# Interface changes in a minibinder designed against a LysR family regulator

The target was a LysR family transcriptional regulator from a Betaproteobacteria bacterium, possibly a single domain of it.

Target sequence: MLDLRDLHCFVTVYEVAGFAKAAERLNTVQSNVSARIRRLEMQIGAPLFERLHRSIRPTAKGDTLYRYAKPVLENVSALEVAIKGKNAA

Starting binder sequence: SFEAPLRRVERRVEELRAAAKEAMAKRDHAALYEILKQIKELENQMLAINSNAQSVLDSEDAKRAVENRLLADMAVLDNIWDEIDDVLEADAN

This is the structural model for those sequences.
């Protein structure tokens, strides 16, 4: 089963287009970000990003994962708000 | 058994590490770009090995052992990639 923390890391990398930028946003080190992405790639059986010199680009599988992962993470956030009694915050 | 393909990957990783060290010392950019390409190719092979292991092995411990060995190898390749990137970036400035 895909880990929510790995998905969050993936979505962050996808949106900021960089492992280092994602590490900064997530308040962690780049090696941790890379390890979480590699775990997802192993579970999916395909690369999620194509590394270019000094940049990255999502693969087709990366684009697909983003489309499905983003709503899942939003629903988890909404659930947490609803359980804690803070609607639409 | 996946021992043979896992050992082949580990040997290939060490070959790439040695090649990268030599190419970085010489600032041989063409060799460095070739090594980056070979890293990508090896990573795709590693994903295929893991997919085969997941489909063939019945034991969760055996599946995890294969995955963990490949993840360790990928971490080494990530470090090699970052070192090459640093050299290429420094030379571009």
């Amino acid at each position: 089963m895909l880990d929510l923390r790995d998905l969050h890391c993936f979505v962050t990398v996808y949106e900021v287009a960089g492992f280092a930028k994602a590490a900064e946003r997530l308040n962690t080190v780049q090696s941790n970000v890379s390890a979480r992405i590699r775990r997802l790639e192993m579970q999916i059986g395909a690369p999620l990003f194509e590394r270019l010199h000094r940049s990255i680009r999502p693969t087709a599988k990366g684009d697909t994962l983003y489309r499905y992962a983003k709503p899942v993470l939003e629903n988890v956030s909404a659930l947490e708000v609803a359980i804690k009694g803070k609607n639409a915050a | 058994s996946f021992e043979a393909p896992l050992r082949r990957v580990e040997r290939r990783v060490e070959e790439l590490r040695a090649a990268a060290k030599e190419a970085m010392a010489k600032r041989d950019h063409a060799a460095l770009y070739e090594i980056l390409k070979q890293i990508k190719e090896l990573e795709n092979q590693m994903l295929a090995i893991n997919s085969n292991a997941q489909s063939v092995l019945d034991s969760e411990d055996a599946k995890r052992a294969v995955e963990n060995r490949l993840l360790a190898d990928m971490a080494v390749l990530d470090n090699i990639w970052d070192e090459i990137d640093d050299v290429l970036e420094a030379d571009a400035n």

All structures and binding outcomes were predicted computationally, and none was measured.

## Mutant 1

When Glu43Gly + Asp78Glu + Asp85Val + Glu89Asp was applied to the binder, predicted binding went down sharply. Binder positions 43 and 78 both lost their salt bridges to target Arg38, and Val85 replaced a hydrogen bond to target His53 with packing. These losses probably outweighed a new hydrogen bond from Glu78 to target Ser34. The starting sequence remained the working design.

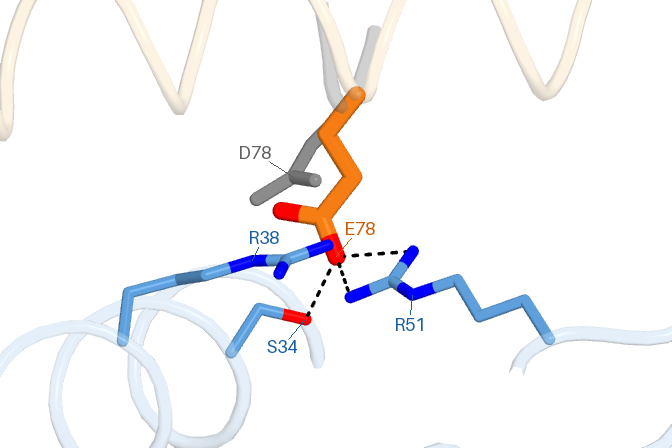
Asp78Glu beside target Ser34, Arg38 and Arg51, with the old side chain in gray, the new one in orange and target residues in blue. Only one of the repeated predictions is pictured each time, with dashes for its possible hydrogen bonds; only those that persist from model to model count as bonds in the text.

## Mutant 2

Judged against the working design, Glu67Pro + Leu70Phe + Met74Ala + Asp78Glu conferred greatly diminished predicted binding. Binder Glu67 and Leu70 had rested on target Met42, and Met74 on target Arg38, but the mutant could not be placed reliably. Proline may have distorted the binder's third helix, and alanine offered little surface for packing.

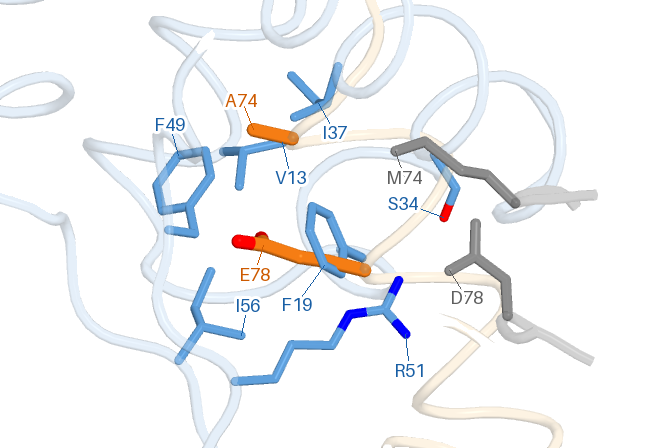
Asp78Glu and Met74Ala, overlaid on the working design's pose, with target Phe19, Ser34, Arg51 and their neighbours.

## Mutant 3

With Leu88Phe + Ala92Leu, binding was predicted to be much poorer. Binder Leu88 had only grazed target His53, and Ala92 had no lasting partner. No convincing complex emerged with the larger hydrophobic side chains, a result that those sparse contacts did not explain.

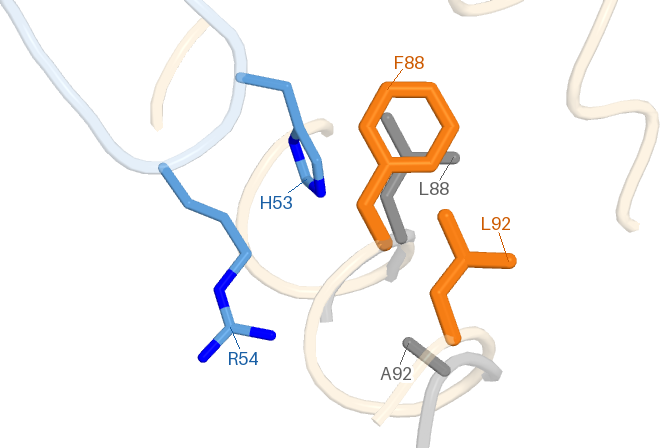
Leu88Phe and Ala92Leu, overlaid on the working design's pose, near target His53 and Arg54.

## Mutant 4

Where Tyr33Lys + Leu88Gln was made, modelled affinity fell steeply. Binder Tyr33 had made no persistent contact, and Leu88 only a marginal one with target His53, yet the binding mode became uncertain. Both aromatic and polar replacements of Leu88 had now accompanied losses, suggesting a role for the leucine, although neither was tested alone.

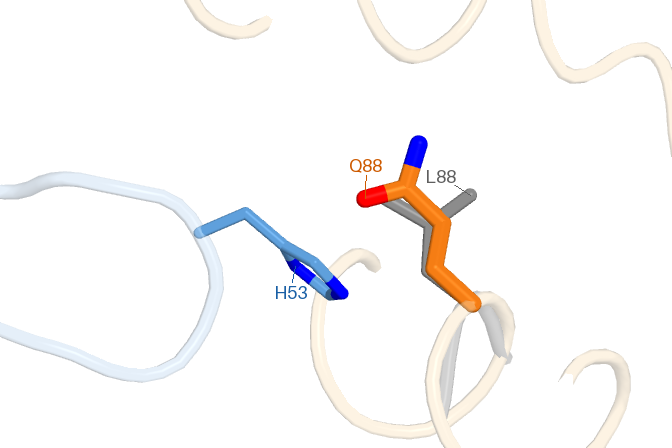
Leu88Gln, superimposed on the working design's pose, near target His53.

## Mutant 5

The model estimated that Lys40Glu + Met74Gln + Asp85His + Leu88Gln greatly diminished binding. The changes replaced the methionine lying against target Arg38 and the aspartate hydrogen-bonded to target His53. Either might have mattered, but without a dependable structure the effects could not be traced.

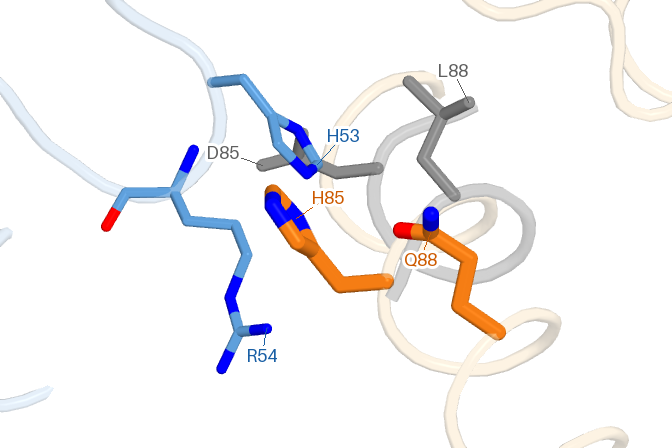
Asp85His and Leu88Gln, overlaid on the working design's pose, with target His53 and Arg54.

## Mutant 6

According to the model, binding after Glu43Asp + Asn50His + Met74Asp + Glu89Tyr moved far downward. Binder Glu43 and Glu89 had formed salt bridges with target Arg38 and Arg54 respectively, while Asn50 had hydrogen-bonded to the backbone of target Met42. The mutant's placement was unresolved. Its extra acid at position 74 was plausibly a poor substitute for methionine, which can pack along an arginine side chain.

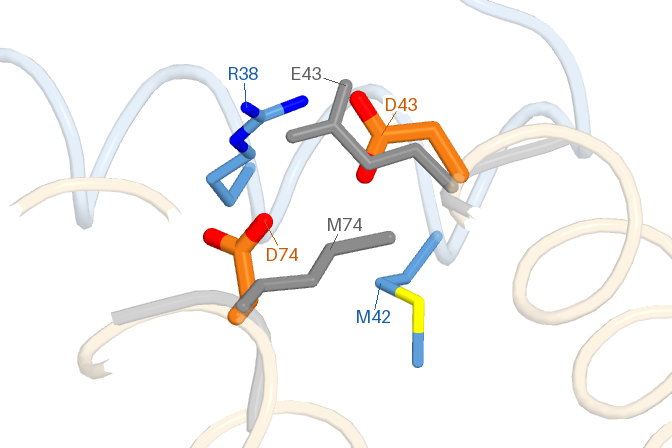
Met74Asp and Glu43Asp, superimposed on the working design's pose, with target Arg38 and Met42.

## Mutant 7

When Tyr33Glu + Asn44His + Leu47Ile + Asp82Gln was applied, predicted binding went up. On the binder's second helix, His44 packed against target Pro47, which asparagine had hardly reached. Ile47 kept to the target's Gly45–Pro47 loop but gave up leucine's contacts with target Glu41 and Met42. On the third helix, Gln82 gained a hydrogen bond to target Gln30, whereas position 33, on the second, still had no steady partner. The added contacts may have helped, though no single change could be credited. This mutant became the working design.

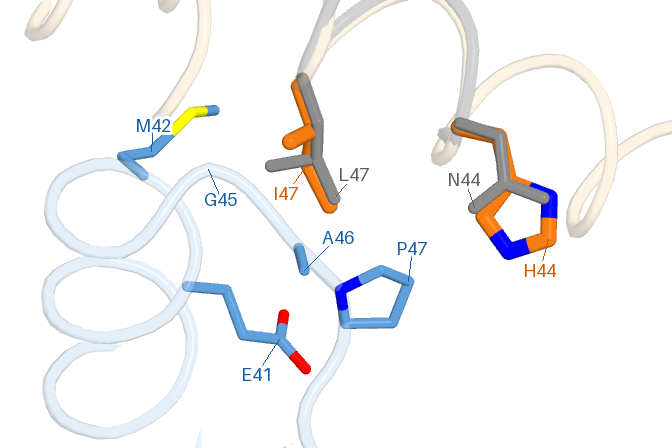
Leu47Ile and Asn44His with target Glu41, Met42, Gly45, Ala46 and Pro47.

## Mutant 8

Relative to the working design, Lys40Gln + Asp78Glu conferred improved predicted binding. Binder Lys40 had by now acquired a salt bridge to target Glu50 and a hydrogen bond to the backbone of target Arg51. Glutamine kept the hydrogen bond and packed against both residues.

Binder Glu78, one methylene longer than aspartate, retained the salt bridge to target Arg51 and exchanged the one to Arg38 for hydrogen bonds to target Gln30 and Ser34, while binder Gln82 lost its own bond to Gln30. Asp78Glu had also appeared in mutants 1 and 2, so any benefit was masked there or depended on context, perhaps on Glu43 and Met74 remaining to hold target Arg38. Both changes were carried forward.

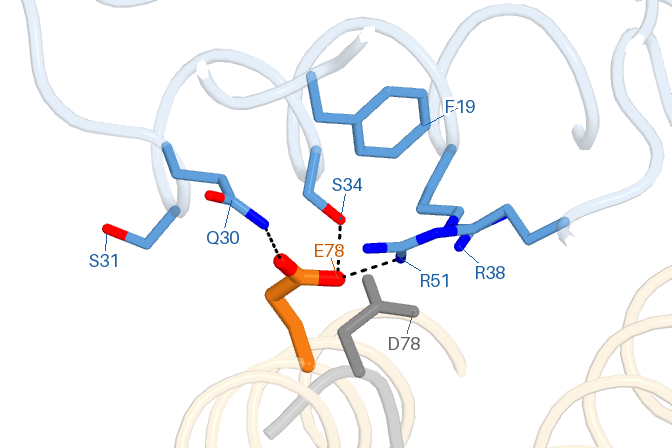
Asp78Glu among target Phe19, Gln30, Ser31, Ser34, Arg38 and Arg51.

## Mutant 9

With Ile47His + Glu78Asp, binding was expected to be far poorer. Binder Asp78 recovered its salt bridge to target Arg38 but surrendered the hydrogen bonds to target Gln30 and Ser34, and the more polar His47 lost contact with target Gly45. This was consistent with a preference for the longer acid, although the histidine could also have been responsible.

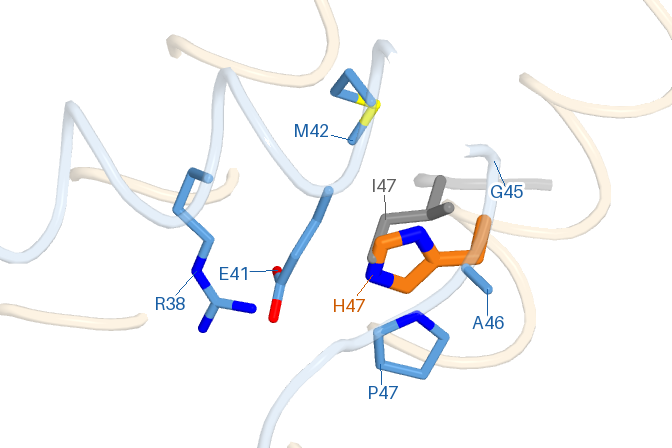
Ile47His with target Arg38, Glu41, Met42 and the Gly45–Pro47 loop.

## Mutant 10

Where Leu70Tyr + Glu89Tyr was made, computed affinity dropped markedly. Binder Leu70 had lain against target Met42, whereas Glu89 only brushed target Arg54 in the working design. A bulky phenol may have fitted poorly beside the methionine, but no trustworthy arrangement of the complex was available to show this.

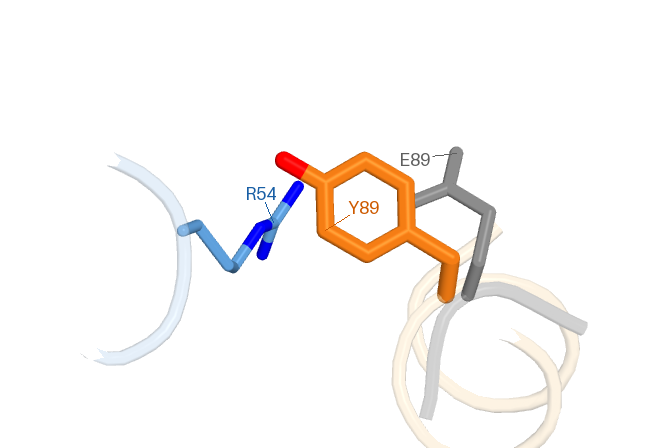
Glu89Tyr, overlaid on the working design's pose, near target Arg54.

## Mutant 11

The model estimated that His44Ser + Leu70Ile weakened binding substantially. The small Ser44 scarcely reached target Pro47, against which histidine had packed. Ile70 still touched target Met42, but binder Leu71 left target Arg38, and Glu78 traded its bond to target Gln30 for a salt bridge to Arg38. Reduced cover of the proline was one plausible cause, in keeping with mutant 7.

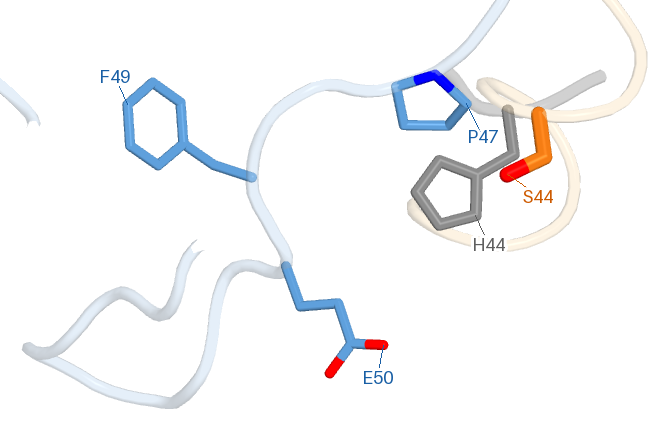
His44Ser with target Pro47, Phe49 and Glu50.

## Mutant 12

In the model, binding after Glu33Asp + Glu43Asp + Leu70Tyr + Leu71Ala moved steeply downward. Binder Glu43 had paired with target Arg38, and both leucines had packed against target Met42, with Leu71 also reaching Arg38. The mutant had no well-defined position on the target. Shortening the acid while reshaping the hydrophobic patch probably undermined the hold on this target helix.

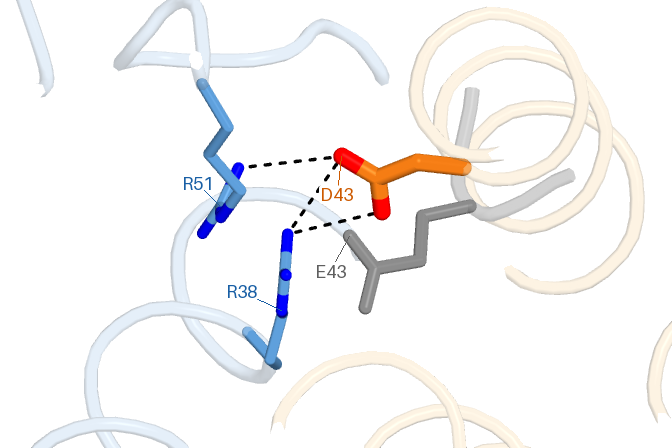
Glu43Asp with target Arg38 and Arg51.

## Mutant 13

When Glu78Ala + Trp81Tyr was applied, predicted binding went down greatly. Alanine could form neither the salt bridge to target Arg51 nor the hydrogen bonds to target Gln30 and Ser34, although binder Gln82 resumed bonding to Gln30. Tyr81 lay against target Arg51 as tryptophan had, so the missing glutamate seemed the likelier cause.

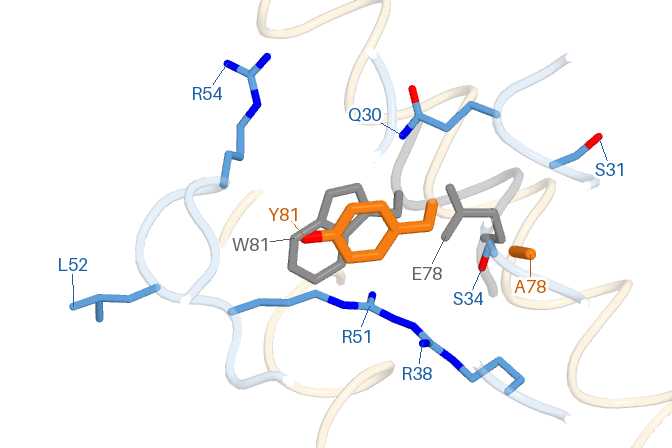
Glu78Ala and Trp81Tyr with target residues including Gln30, Ser34, Arg51 and Leu52.

## Mutant 14

Judged against the working design, Glu78Tyr + Trp81Tyr conferred diminished predicted binding. Binder Tyr78 lacked glutamate's polar bonds but packed against target Gln30, Ser31 and Ser34, while Tyr81 again met target Arg51. The loss was smaller than in mutant 13, which differed only at position 78, suggesting that filling this space partly compensated for the missing carboxylate.

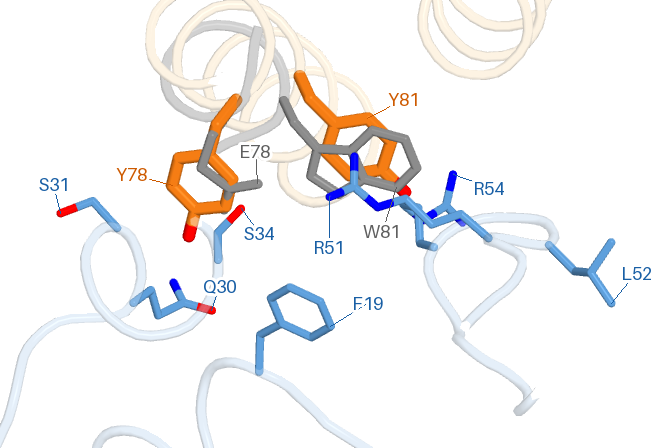
Glu78Tyr and Trp81Tyr with target residues including Gln30, Ser31, Ser34 and Arg51.

## Mutant 15

With Gln40Glu + Asp85Gly, binding was predicted to be much poorer. Binder Glu40 kept the hydrogen bond to the backbone of target Arg51 but stopped packing against that residue and target Glu50, possibly because the two acids repelled each other. Asp85 had no stable partner in the working design, but glycine may have loosened the third helix, where Leu71 lost target Met42 and Glu78 its bond to target Gln30.

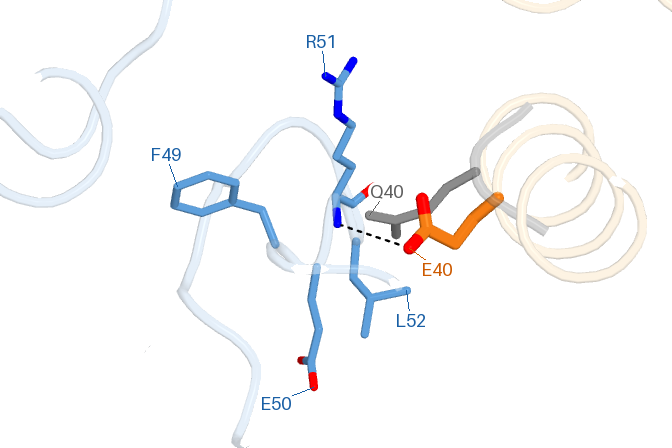
Gln40Glu beside target Phe49, Glu50, Arg51 and Leu52.

## Mutant 16

Where Ala4Gly + Glu89Asp was made, modelled affinity climbed. Binder Glu89 had only skimmed target Arg54, whereas the shorter aspartate packed against it, formed a salt bridge with it and hydrogen-bonded to target His53. Binder Leu36 and Asp85 also gained contacts with His53, and Trp81 reached target Leu52. Position 4, on the first helix, stayed clear of the target, making Asp89 the more probable contributor. In mutant 1, the accompanying losses had presumably obscured any such benefit. Both changes entered the working design.

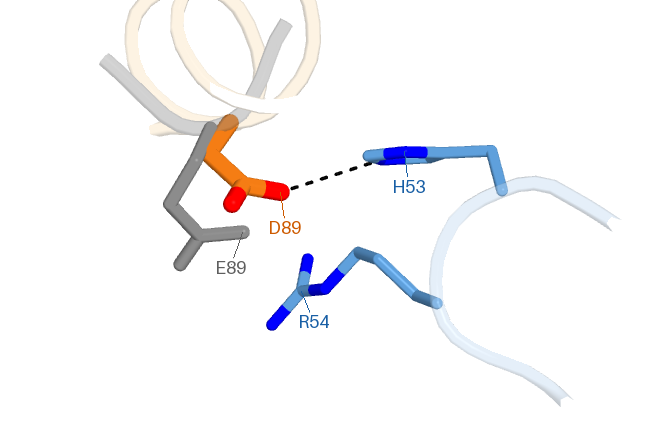
Glu89Asp with target His53 and Arg54.

## Mutant 17

The model estimated that Gln40Tyr + Ile47Met + Gln82Asp + Ala90Glu severely diminished binding. Binder Tyr40 lost the hydrogen bond to the backbone of target Arg51, and Asp82 no longer reached target Gln30, to which Glu78 also stopped bonding. Met47 kept all of isoleucine's partners and position 90 stayed outside the interface, so the changes at 40 and 82 were the stronger suspects.

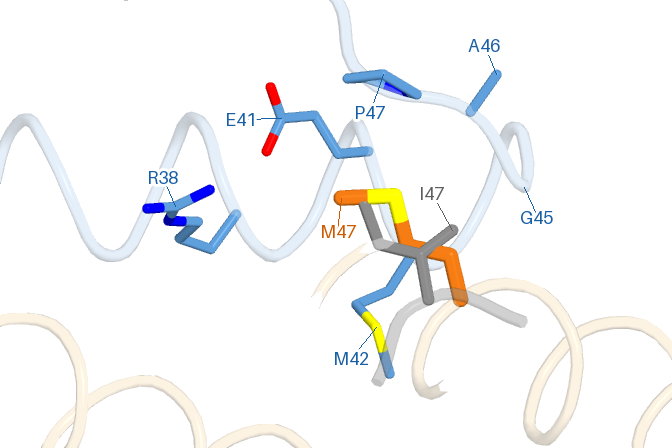
Ile47Met with target Arg38, Glu41, Met42 and the Gly45–Pro47 loop.

## Mutant 18

According to the model, binding after Gln82His + Asp89Glu moved far downward. Binder His82 hydrogen-bonded to target Gln30 as Glu78 ceased to. Glu89 let go of target His53 and Arg54, and binder Leu36 and Trp81 lost target His53 and Leu52 respectively. Despite a new salt bridge from Asp85 to target Arg54, much of the network gained in mutant 16 disappeared, supporting a preference for aspartate at 89.

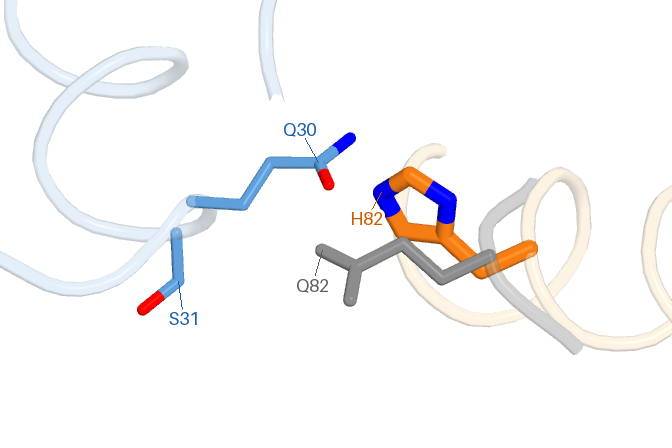
Gln82His with target Gln30 and Ser31.

## The final design and the preferences of the target

Mutant 16 was the best design overall, with far stronger predicted binding than the start. It combined the changes of mutants 7, 8 and 16: Ala4Gly + Tyr33Glu + Lys40Gln + Asn44His + Leu47Ile + Asp78Glu + Asp82Gln + Glu89Asp.

Final binder sequence: SFEGPLRRVERRVEELRAAAKEAMAKRDHAALEEILKQIQELEHQMIAINSNAQSVLDSEDAKRAVENRLLADMAVLENIWQEIDDVLDADAN

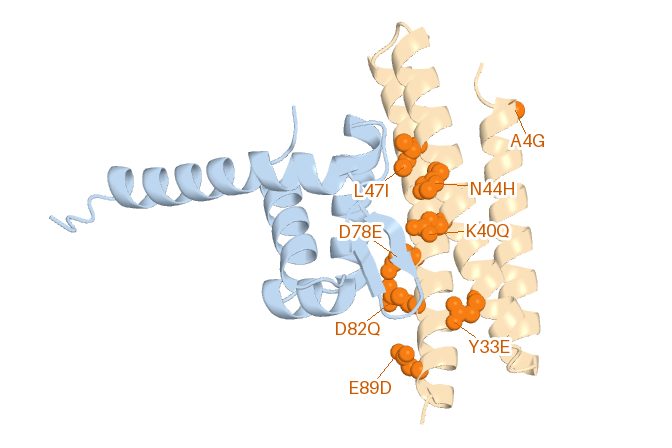
The final complex, with the target in pale blue, the binder in pale orange and side chains that differ from the start as orange spheres.

Because changes were made in groups, preferences at single positions remained inferences. On the binder's second helix, the predictions favored a neutral glutamine at 40 to bond with the backbone of target Arg51, glutamate at 43 to pair with target Arg38, and histidine at 44 with an aliphatic residue at 47 to cover the loop around target Pro47.

On the third helix, they favored hydrophobic Leu70, Leu71 and Met74 over the patch formed by target Arg38 and Met42, tryptophan at 81 against target Arg51 and Leu52, and glutamine at 82 beside target Gln30. Acids appeared to need a suitable length as well as charge: glutamate at 78 to link target Gln30, Ser34 and Arg51, but aspartate at 89 to engage target His53 and Arg54, supported by binder Asp85 and Leu88.

The predictions disfavored combinations that shortened Glu43, disturbed the hydrophobic patch, removed the carboxylate at 78, placed an acid or an aromatic ring at 40, or introduced glycine or proline into the two helices facing the target.